# Varying a minibinder against a cytochrome c domain

The target is a cytochrome c domain-containing protein from Pseudomonadota.

Target sequence: MSLRTLLFAVLASASATSMADEQLELGKKVFTEQAQPSCTICHALNDAGSAGEIGPNLDELKPSAEQVSNAVKSGVGIMPAFGDSLSEQQIKAVAHYVESVTGK

Starting binder: SGLSLAEQEAAFEELMEEAQHRARIFAKQMRKAKSKERVRMIIMVMDNAYKYMLGEADEYLDGELRAELKAKAKELFEELMAIAEARLQ

The two are predicted to dock like this:
């Protein structure tokens, strides 16, 4: 394995890690700040420091990213739909964030 | 609705308890809110919850039970809004 090949592999790994961190950061920002109303109003999620009691405790529910994405886009019961106010990228990011931090 | 009177009475009791329980949680969160922006966000959720309860009354209840649940939901919503408006002063 040439020195050039080894160096390229290291750089590629760093880039992939940086992109994953960026998605988690966006997901947390969507959860706490960008969603209107904020997800923290209704949901408890330890990583976000939220203790909302109106909706399910997400640390206990441990939803999949698909379950979160569908609920955020379309709404469920008293949970409003965010499909018209959040972009597809924002919805994907928050769904990934919730799944990742609840141990799914 | 298609529900018997007994089934409607059971649904009424469940919906009434949920409305009162939810109102207590909203009041608690309103008192704990640290900013007017958070109060405005709580109002948005309150409005959605109120509309949802009116829909549940229409779906599961008829006659006097429907009217009574809607009247209580409106009363609770107005009480919460008064608290919220005081916080926005």
């Amino acid at each position: 394995m040439s020195l050039r090949t080894l160096l390229f592999a290291v750089l590629a790994s760093a880039s992939a890690t940086s992109m994953a961190d960026e998605q988690l950061e966006l997901g947390k920002k969507v959860f706490t700040e960008q969603a209107q109303p904020s997800c923290t109003i209704c949901h408890a999620l330890n990583d976000a420091g939220s203790a909302g009691e109106i909706g399910p405790n997400l640390d206990e529910l441990k939803p999949s990213a698909e379950q979160v994405s569908n609920a955020v886009k379309s709404g469920v019961g008293i949970m409003p739909a965010f499909g018209d106010s959040l972009s597809e990228q924002q919805i994907k990011a928050v769904a990934h964030y919730v799944e990742s931090v609840t141990g799914k | 609705s298609g529900l018997s009177l007994a089934e409607q009475e059971a649904a009424f009791e469940e919906l009434m308890e949920e409305a009162q329980h939810r109102a207590r949680i909203f009041a608690k969160q309103m008192r704990k809110a640290k900013s007017k922006e958070r109060v405005r966000m709580i109002i948005m959720v309150m409005d959605n919850a109120y509309k949802y309860m009116l829909g549940e009354a229409d779906e599961y209840l008829d006659g006097e039970l429907r009217a009574e649940l809607k009247a209580k939901a409106k009363e609770l919503f107005e009480e919460l809004m008064a608290i919220a408006e005081a916080r926005l002063q």

All structures here are computed models, and all binding outcomes are predictions rather than measurements.

## Around target I78 and I41

The first variant carries N48D in binder helix 2, where N48 hydrogen-bonds to the backbone of target I78. Once aspartate is in place, the binder is predicted to bind more loosely and cannot be placed reliably on the target. Aspartate lacks the amide's hydrogen-bond donor, and its charge may be costly to bury. The starting design remains the parent, the best design so far and the basis for the next variant.

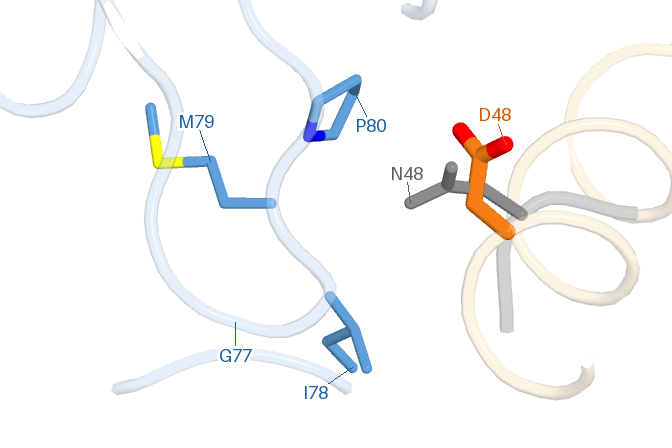
N48D beside target G77, I78, M79 and P80, with the old side chain gray, the new one orange and target residues blue. The close-ups each come from a single predicted structure, whose polar contacts are dashed; the text counts only contacts that most of the models share.

Next come R22I in helix 1 and R38M in helix 2. R22 rests on target I78, while R38 hydrogen-bonds to target T40 and touches I41. Modeled binding holds steady, and the parent stays. The replacements only graze target I78 and I41, respectively, as neighboring contacts rearrange. Neither arginine seems essential, though opposing effects could cancel.

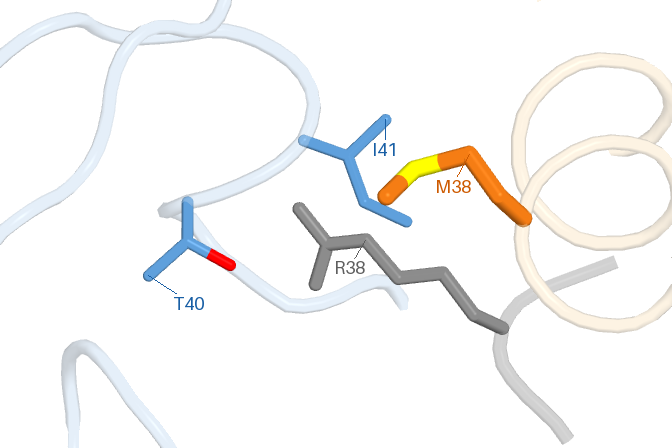
R38M beside target T40 and I41.

M53Y changes a helix 2 residue with no lasting target contact. With this tyrosine present, predicted binding appears enhanced, and the variant becomes the parent. Y53 only brushes target I78, but binder Q29, M44 and N48 gain contacts with target I54, P37 and P80, respectively. The ring may help indirectly, by adjusting how the helices sit.

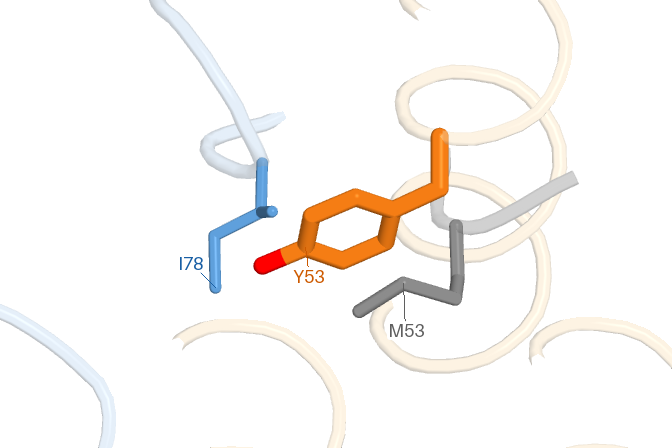
M53Y beside target I78.

Y52I replaces the neighboring tyrosine, which lies across target G77 and I78. The change hurts predicted binding and is set aside. I52 still reaches target I78 but not G77, and binder N48 loses target P80. Glycine leaves its backbone exposed, and a flat ring probably covers that surface better than a short, branched side chain.

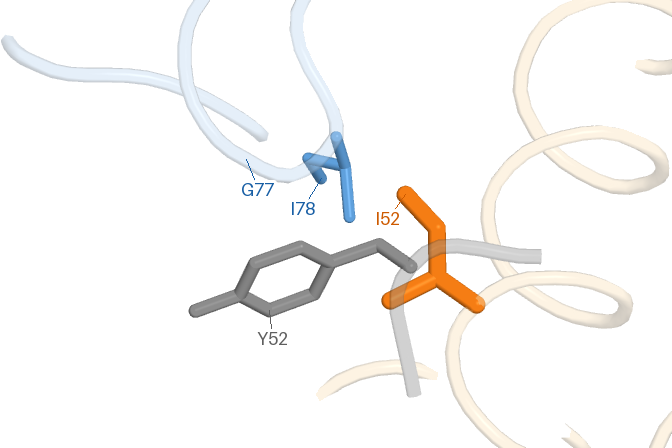
Y52I beside target G77 and I78.

## The target surface from P37 to I41

M41L alters a helix 2 methionine nestled against target P37, S38 and I41. Once leucine takes its place, the binder is expected to bind far more loosely, so M41 stays. The modeling settles on no dependable arrangement for this complex. Both residues are hydrophobic, which points to shape: flexible, unbranched methionine may fit where forked leucine cannot.

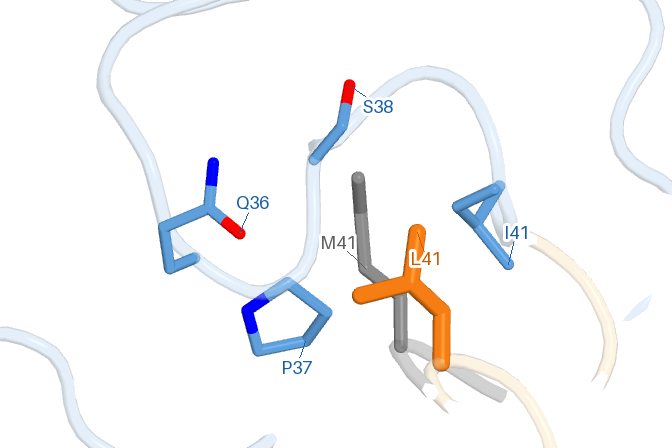
M41L beside target Q36, P37, S38 and I41.

R38E reverses the charge of the binder residue that hydrogen-bonds to target T40 and leans on I41. Binding rises, per the model, and E38 joins the parent. It keeps the contact with target I41 without the T40 bond. Meanwhile, binder Q29 gains a hydrogen bond to the backbone of target E53, and binder I42 loses target I41. These exchanges do not clearly explain the gain, although glutamate might ease repulsion among nearby basic residues of the binder.

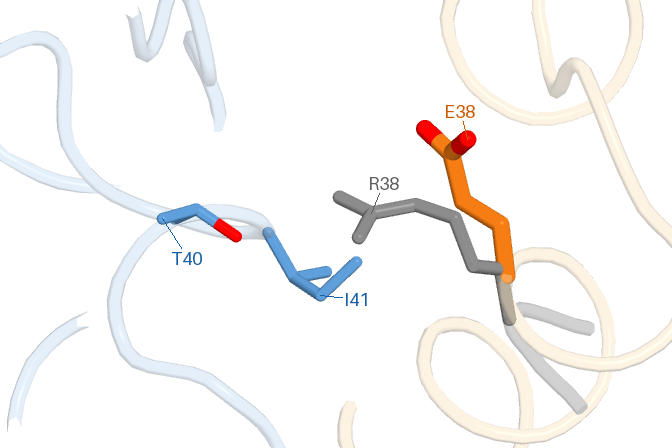
R38E beside target T40 and I41.

## Helix 1 and target I54 and I78

R22Y and I25L arrive together in helix 1. In the parent, R22 hydrogen-bonds to the backbone of target I54 and touches I78, while I25 contacts target E53 and I54. In their presence, predicted binding appears greatly enhanced, and both mutations are carried forward. Y22 lies against target I78 and L25 against I54. A better fit to these hydrophobic loop residues is plausible, but this variant cannot divide the credit.

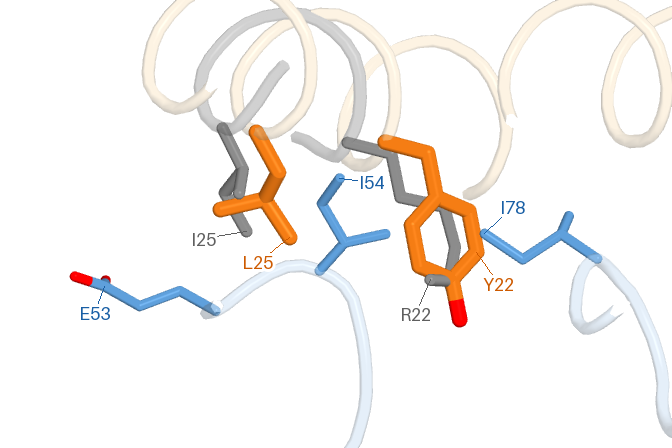
R22Y and I25L beside target E53, I54 and I78.

The next variant pairs Q29A in helix 1 with F77Y in helix 3. Q29 hydrogen-bonds to the backbone of target I41 and touches I54, whereas F77 has no stable target contact. The pair helps predicted binding and enters the parent. A29 still meets target I54, and Y77 makes no steady contact either. Alanine may favor the helix, or tyrosine may benefit the fold; their effects are not separated.

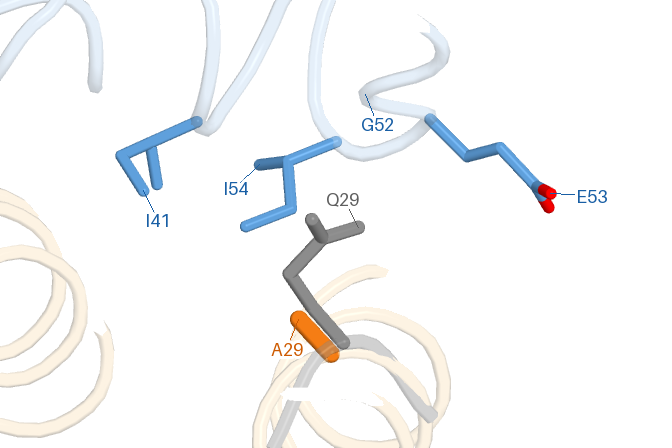
Q29A beside target I41, G52, E53 and I54.

Y22I is now combined with M41L. Y22 rests on target I78, and M41 spans target P37, S38 and I41. With both mutations made, the binder is predicted to hold the target far more loosely, and neither is kept. I22 retains target I78, but L41 reaches only target I41. Since M41L was very damaging alone, it could account for much of this loss.

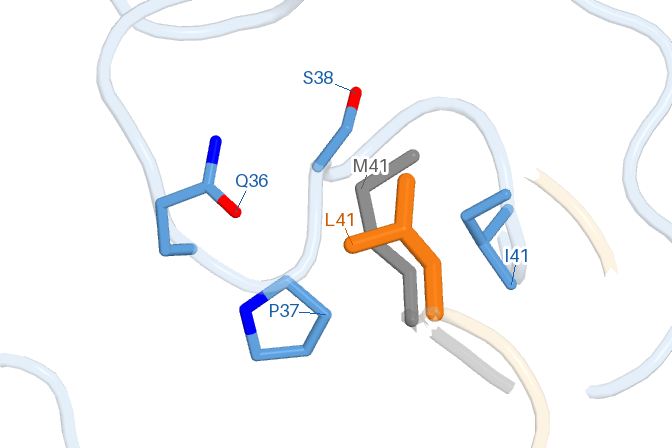
M41L beside target Q36, P37, S38 and I41.

Y22R restores the starting arginine in place of the ring on target I78. Computed binding drops, so the parent keeps Y22. Arginine touches target I78 and recovers its hydrogen bond to the I54 backbone, so an extra bond need not mean a better design. Tyrosine probably offers I78 a broader, more rigid surface, and likely supplied part of the gain from R22Y with I25L.

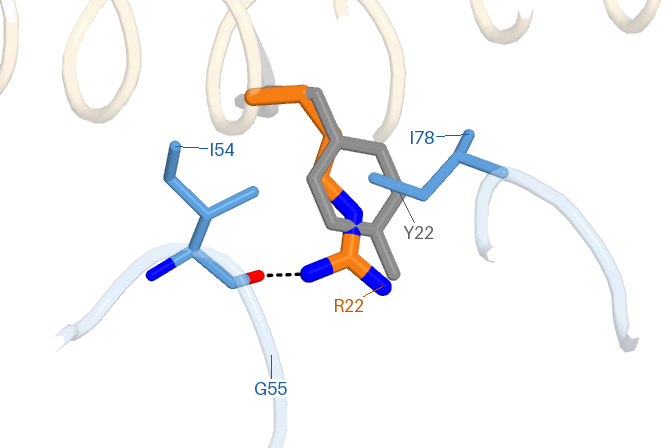
Y22R beside target I54, G55 and I78.

## Helix 2 between target P37 and P80

N48M replaces the asparagine that bonds to the backbone of target I78 and, in this parent, touches P80. With methionine present, modeled binding appears diminished, and N48 stays. M48 contacts target P37 and P80 without the hydrogen bond, while binder M41 loses P37. The added nonpolar contact apparently does not repay these losses.

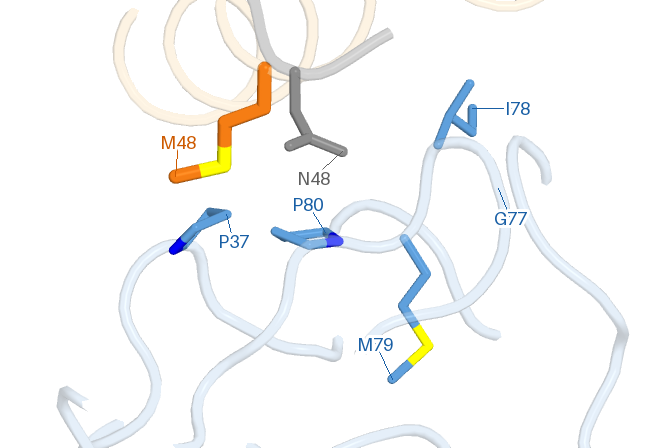
N48M beside target P37 and G77 through P80.

V45F and N48F put two rings on helix 2. V45 sits against target P37 and C42, and N48 has its backbone bond to target I78 and contact with P80. The change is predicted to be neutral, leaving the parent in place. F45 spreads over target P37, S38, I41, C42 and P80, and F48 over I78, M79 and P80. The wider packing may merely offset losing the hydrogen bond and the contacts of binder A29 and M44 with target I54 and Q36.

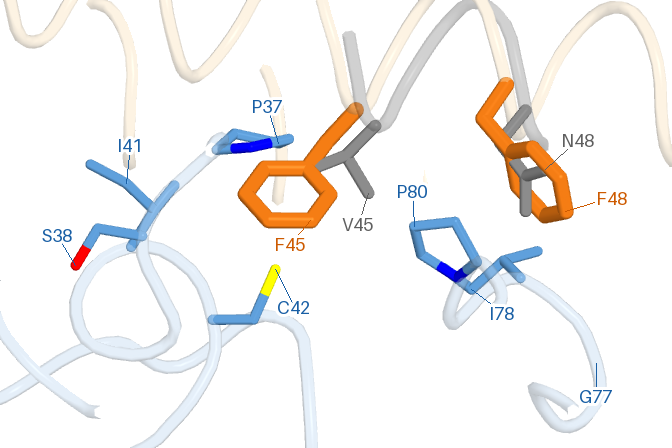
V45F and N48F beside target P37, S38, I41, C42, G77, I78 and P80.

M44V shortens a helix 2 side chain lying along target Q36 and P37. Once valine is substituted, the binder is expected to bind as before, and the parent is retained. V44 touches only target P37, suggesting that reaching Q36 adds little.

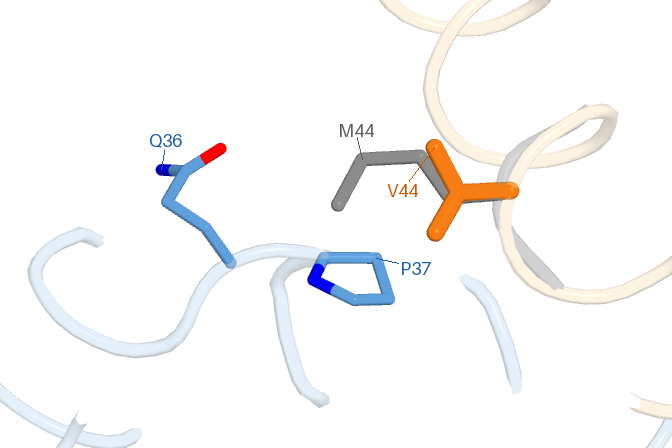
M44V beside target Q36 and P37.

## Both helices against the target loops

L25F and A49L enlarge a residue on each contacting helix. L25 meets target I54, and A49 meets target I78. Binding falls sharply, per the model, and the variant is dropped. No reliable bound structure emerges, so its contacts are unknown. Either larger side chain could crowd a closely fitted part of the interface.

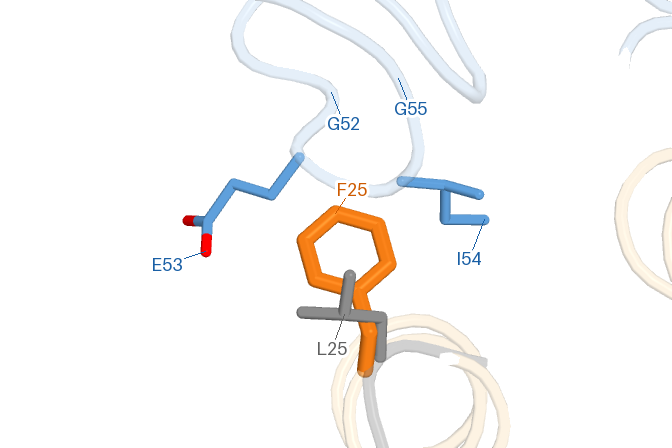
L25F, overlaid on the parent's pose, beside target G52, E53, I54 and G55.

F26V and Y52E replace two aromatics: F26 in helix 1 touches target I54, and Y52 covers target G77 and I78. In their presence, predicted binding appears greatly diminished, and the parent stands. Again the binder's placement is uncertain. Losing ring surface and bringing a charge near target I78 could both contribute.

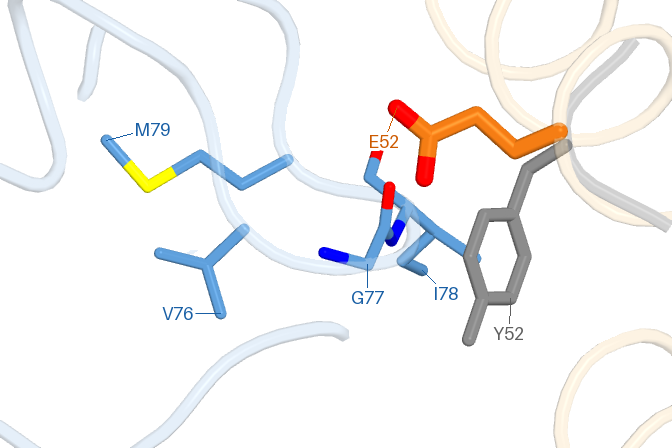
Y52E, overlaid on the parent's pose, beside target V76, G77, I78 and M79.

M41L is next paired with N48W. M41 contacts target P37, S38 and I41, while N48 bonds to target I78 and touches P80. The combination hurts predicted binding and is not kept. L41 loses target S38, while W48 hydrogen-bonds to the backbone of target G77 and stretches from I78 to A81. The loss is milder than with M41L alone, so tryptophan may partly compensate, although the parents differ.

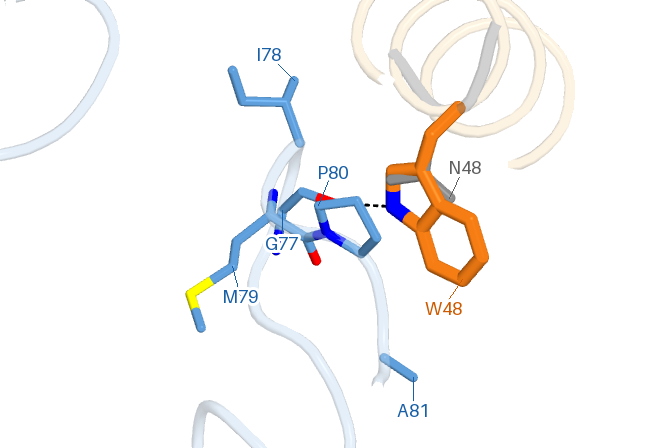
N48W beside target G77 through A81.

M44T and Y52S introduce small polar residues where M44 touches target Q36 and P37 and Y52 covers target G77 and I78. With both in place, the binder is predicted to bind much more loosely, and the parent is unchanged. T44 keeps target P37, S52 scarcely reaches target G77, and binder Y53 loses target I78. Because M44V was tolerated and Y52I was not, the missing ring is the likelier cause.

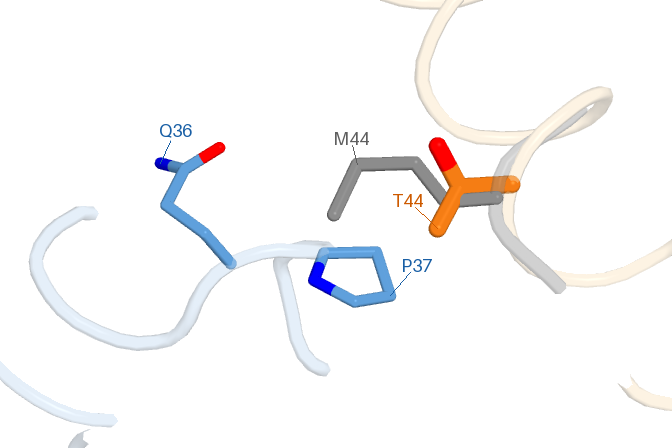
M44T beside target Q36 and P37.

Y22F removes just the hydroxyl from the ring that rests on target I78. Computed binding holds steady, and the parent keeps tyrosine. F22 makes the same contact, which suggests that the ring is the useful part of this side chain.

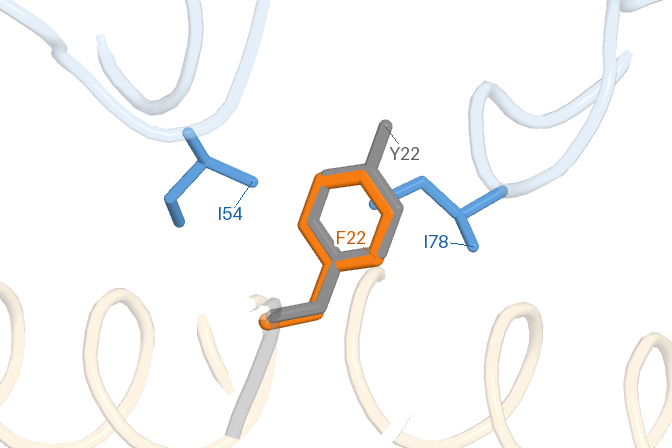
Y22F beside target I54 and I78.

Y22S and V45L change the ring on target I78 and the valine on target P37 and C42. With this pair present, modeled binding appears diminished, and neither is carried forward. S22 hardly meets target I78, while L45 keeps the valine's contacts and adds target I41 and P80. Loss of the ring fits the other results at position 22, though V45L is not tested alone.

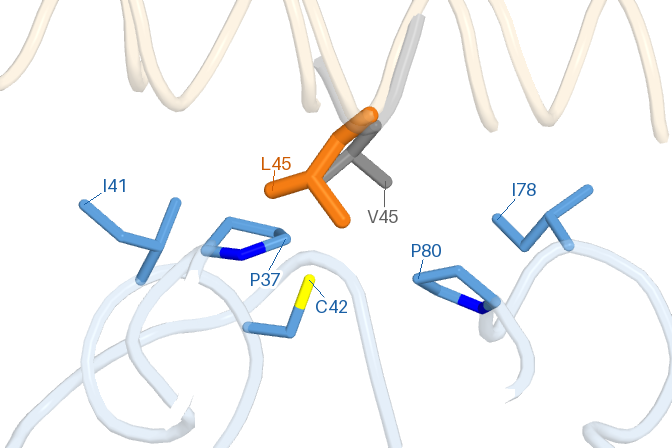
V45L beside target P37, I41, C42, I78 and P80.

## The interface as a whole

The best design carries R22Y, I25L, Q29A, R38E, M53Y and F77Y. It is predicted to bind far better than the starting binder, and its interface is modeled with confidence.

Best design: SGLSLAEQEAAFEELMEEAQHYARLFAKAMRKAKSKEEVRMIIMVMDNAYKYYLGEADEYLDGELRAELKAKAKELYEELMAIAEARLQ

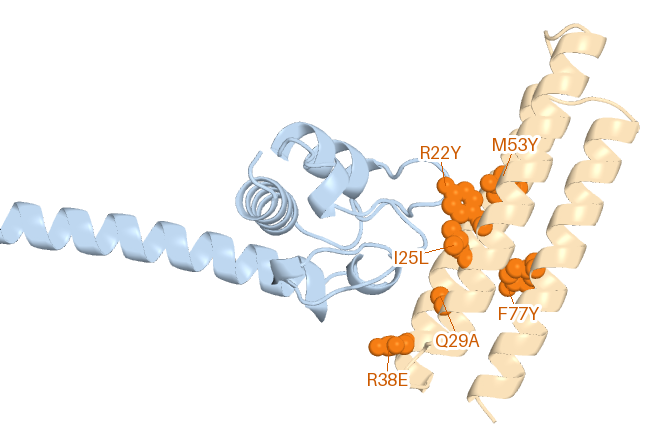
The whole final complex, with the target pale blue, the binder pale orange and side chains that differ from the start as orange spheres.

The predictions favor a largely hydrophobic, two-helix face fitted to the target's loops. Around target G77 and I78, they favor tyrosine or phenylalanine at binder position 22 and tyrosines at 52 and 53, with the small A49 alongside. Binder L25, F26 and A29 cover target I54, while binder K28 and K32 form salt bridges with target E53, a pairing that no mutation tests directly.

Against target P37, S38 and I41, the predictions strongly prefer methionine to leucine at binder position 41. They also prefer glutamate to arginine at 38, and asparagine, with its backbone hydrogen bond, to aspartate or methionine at 48. Valine suffices at 45, and position 44 accepts methionine or valine.

The predictions argue against removing the rings at 22 and 52, introducing leucine at 41, or enlarging 25 and 49 together. They favor side chains shaped to the local surface, and extra contacts or hydrogen bonds alone do not ensure a gain.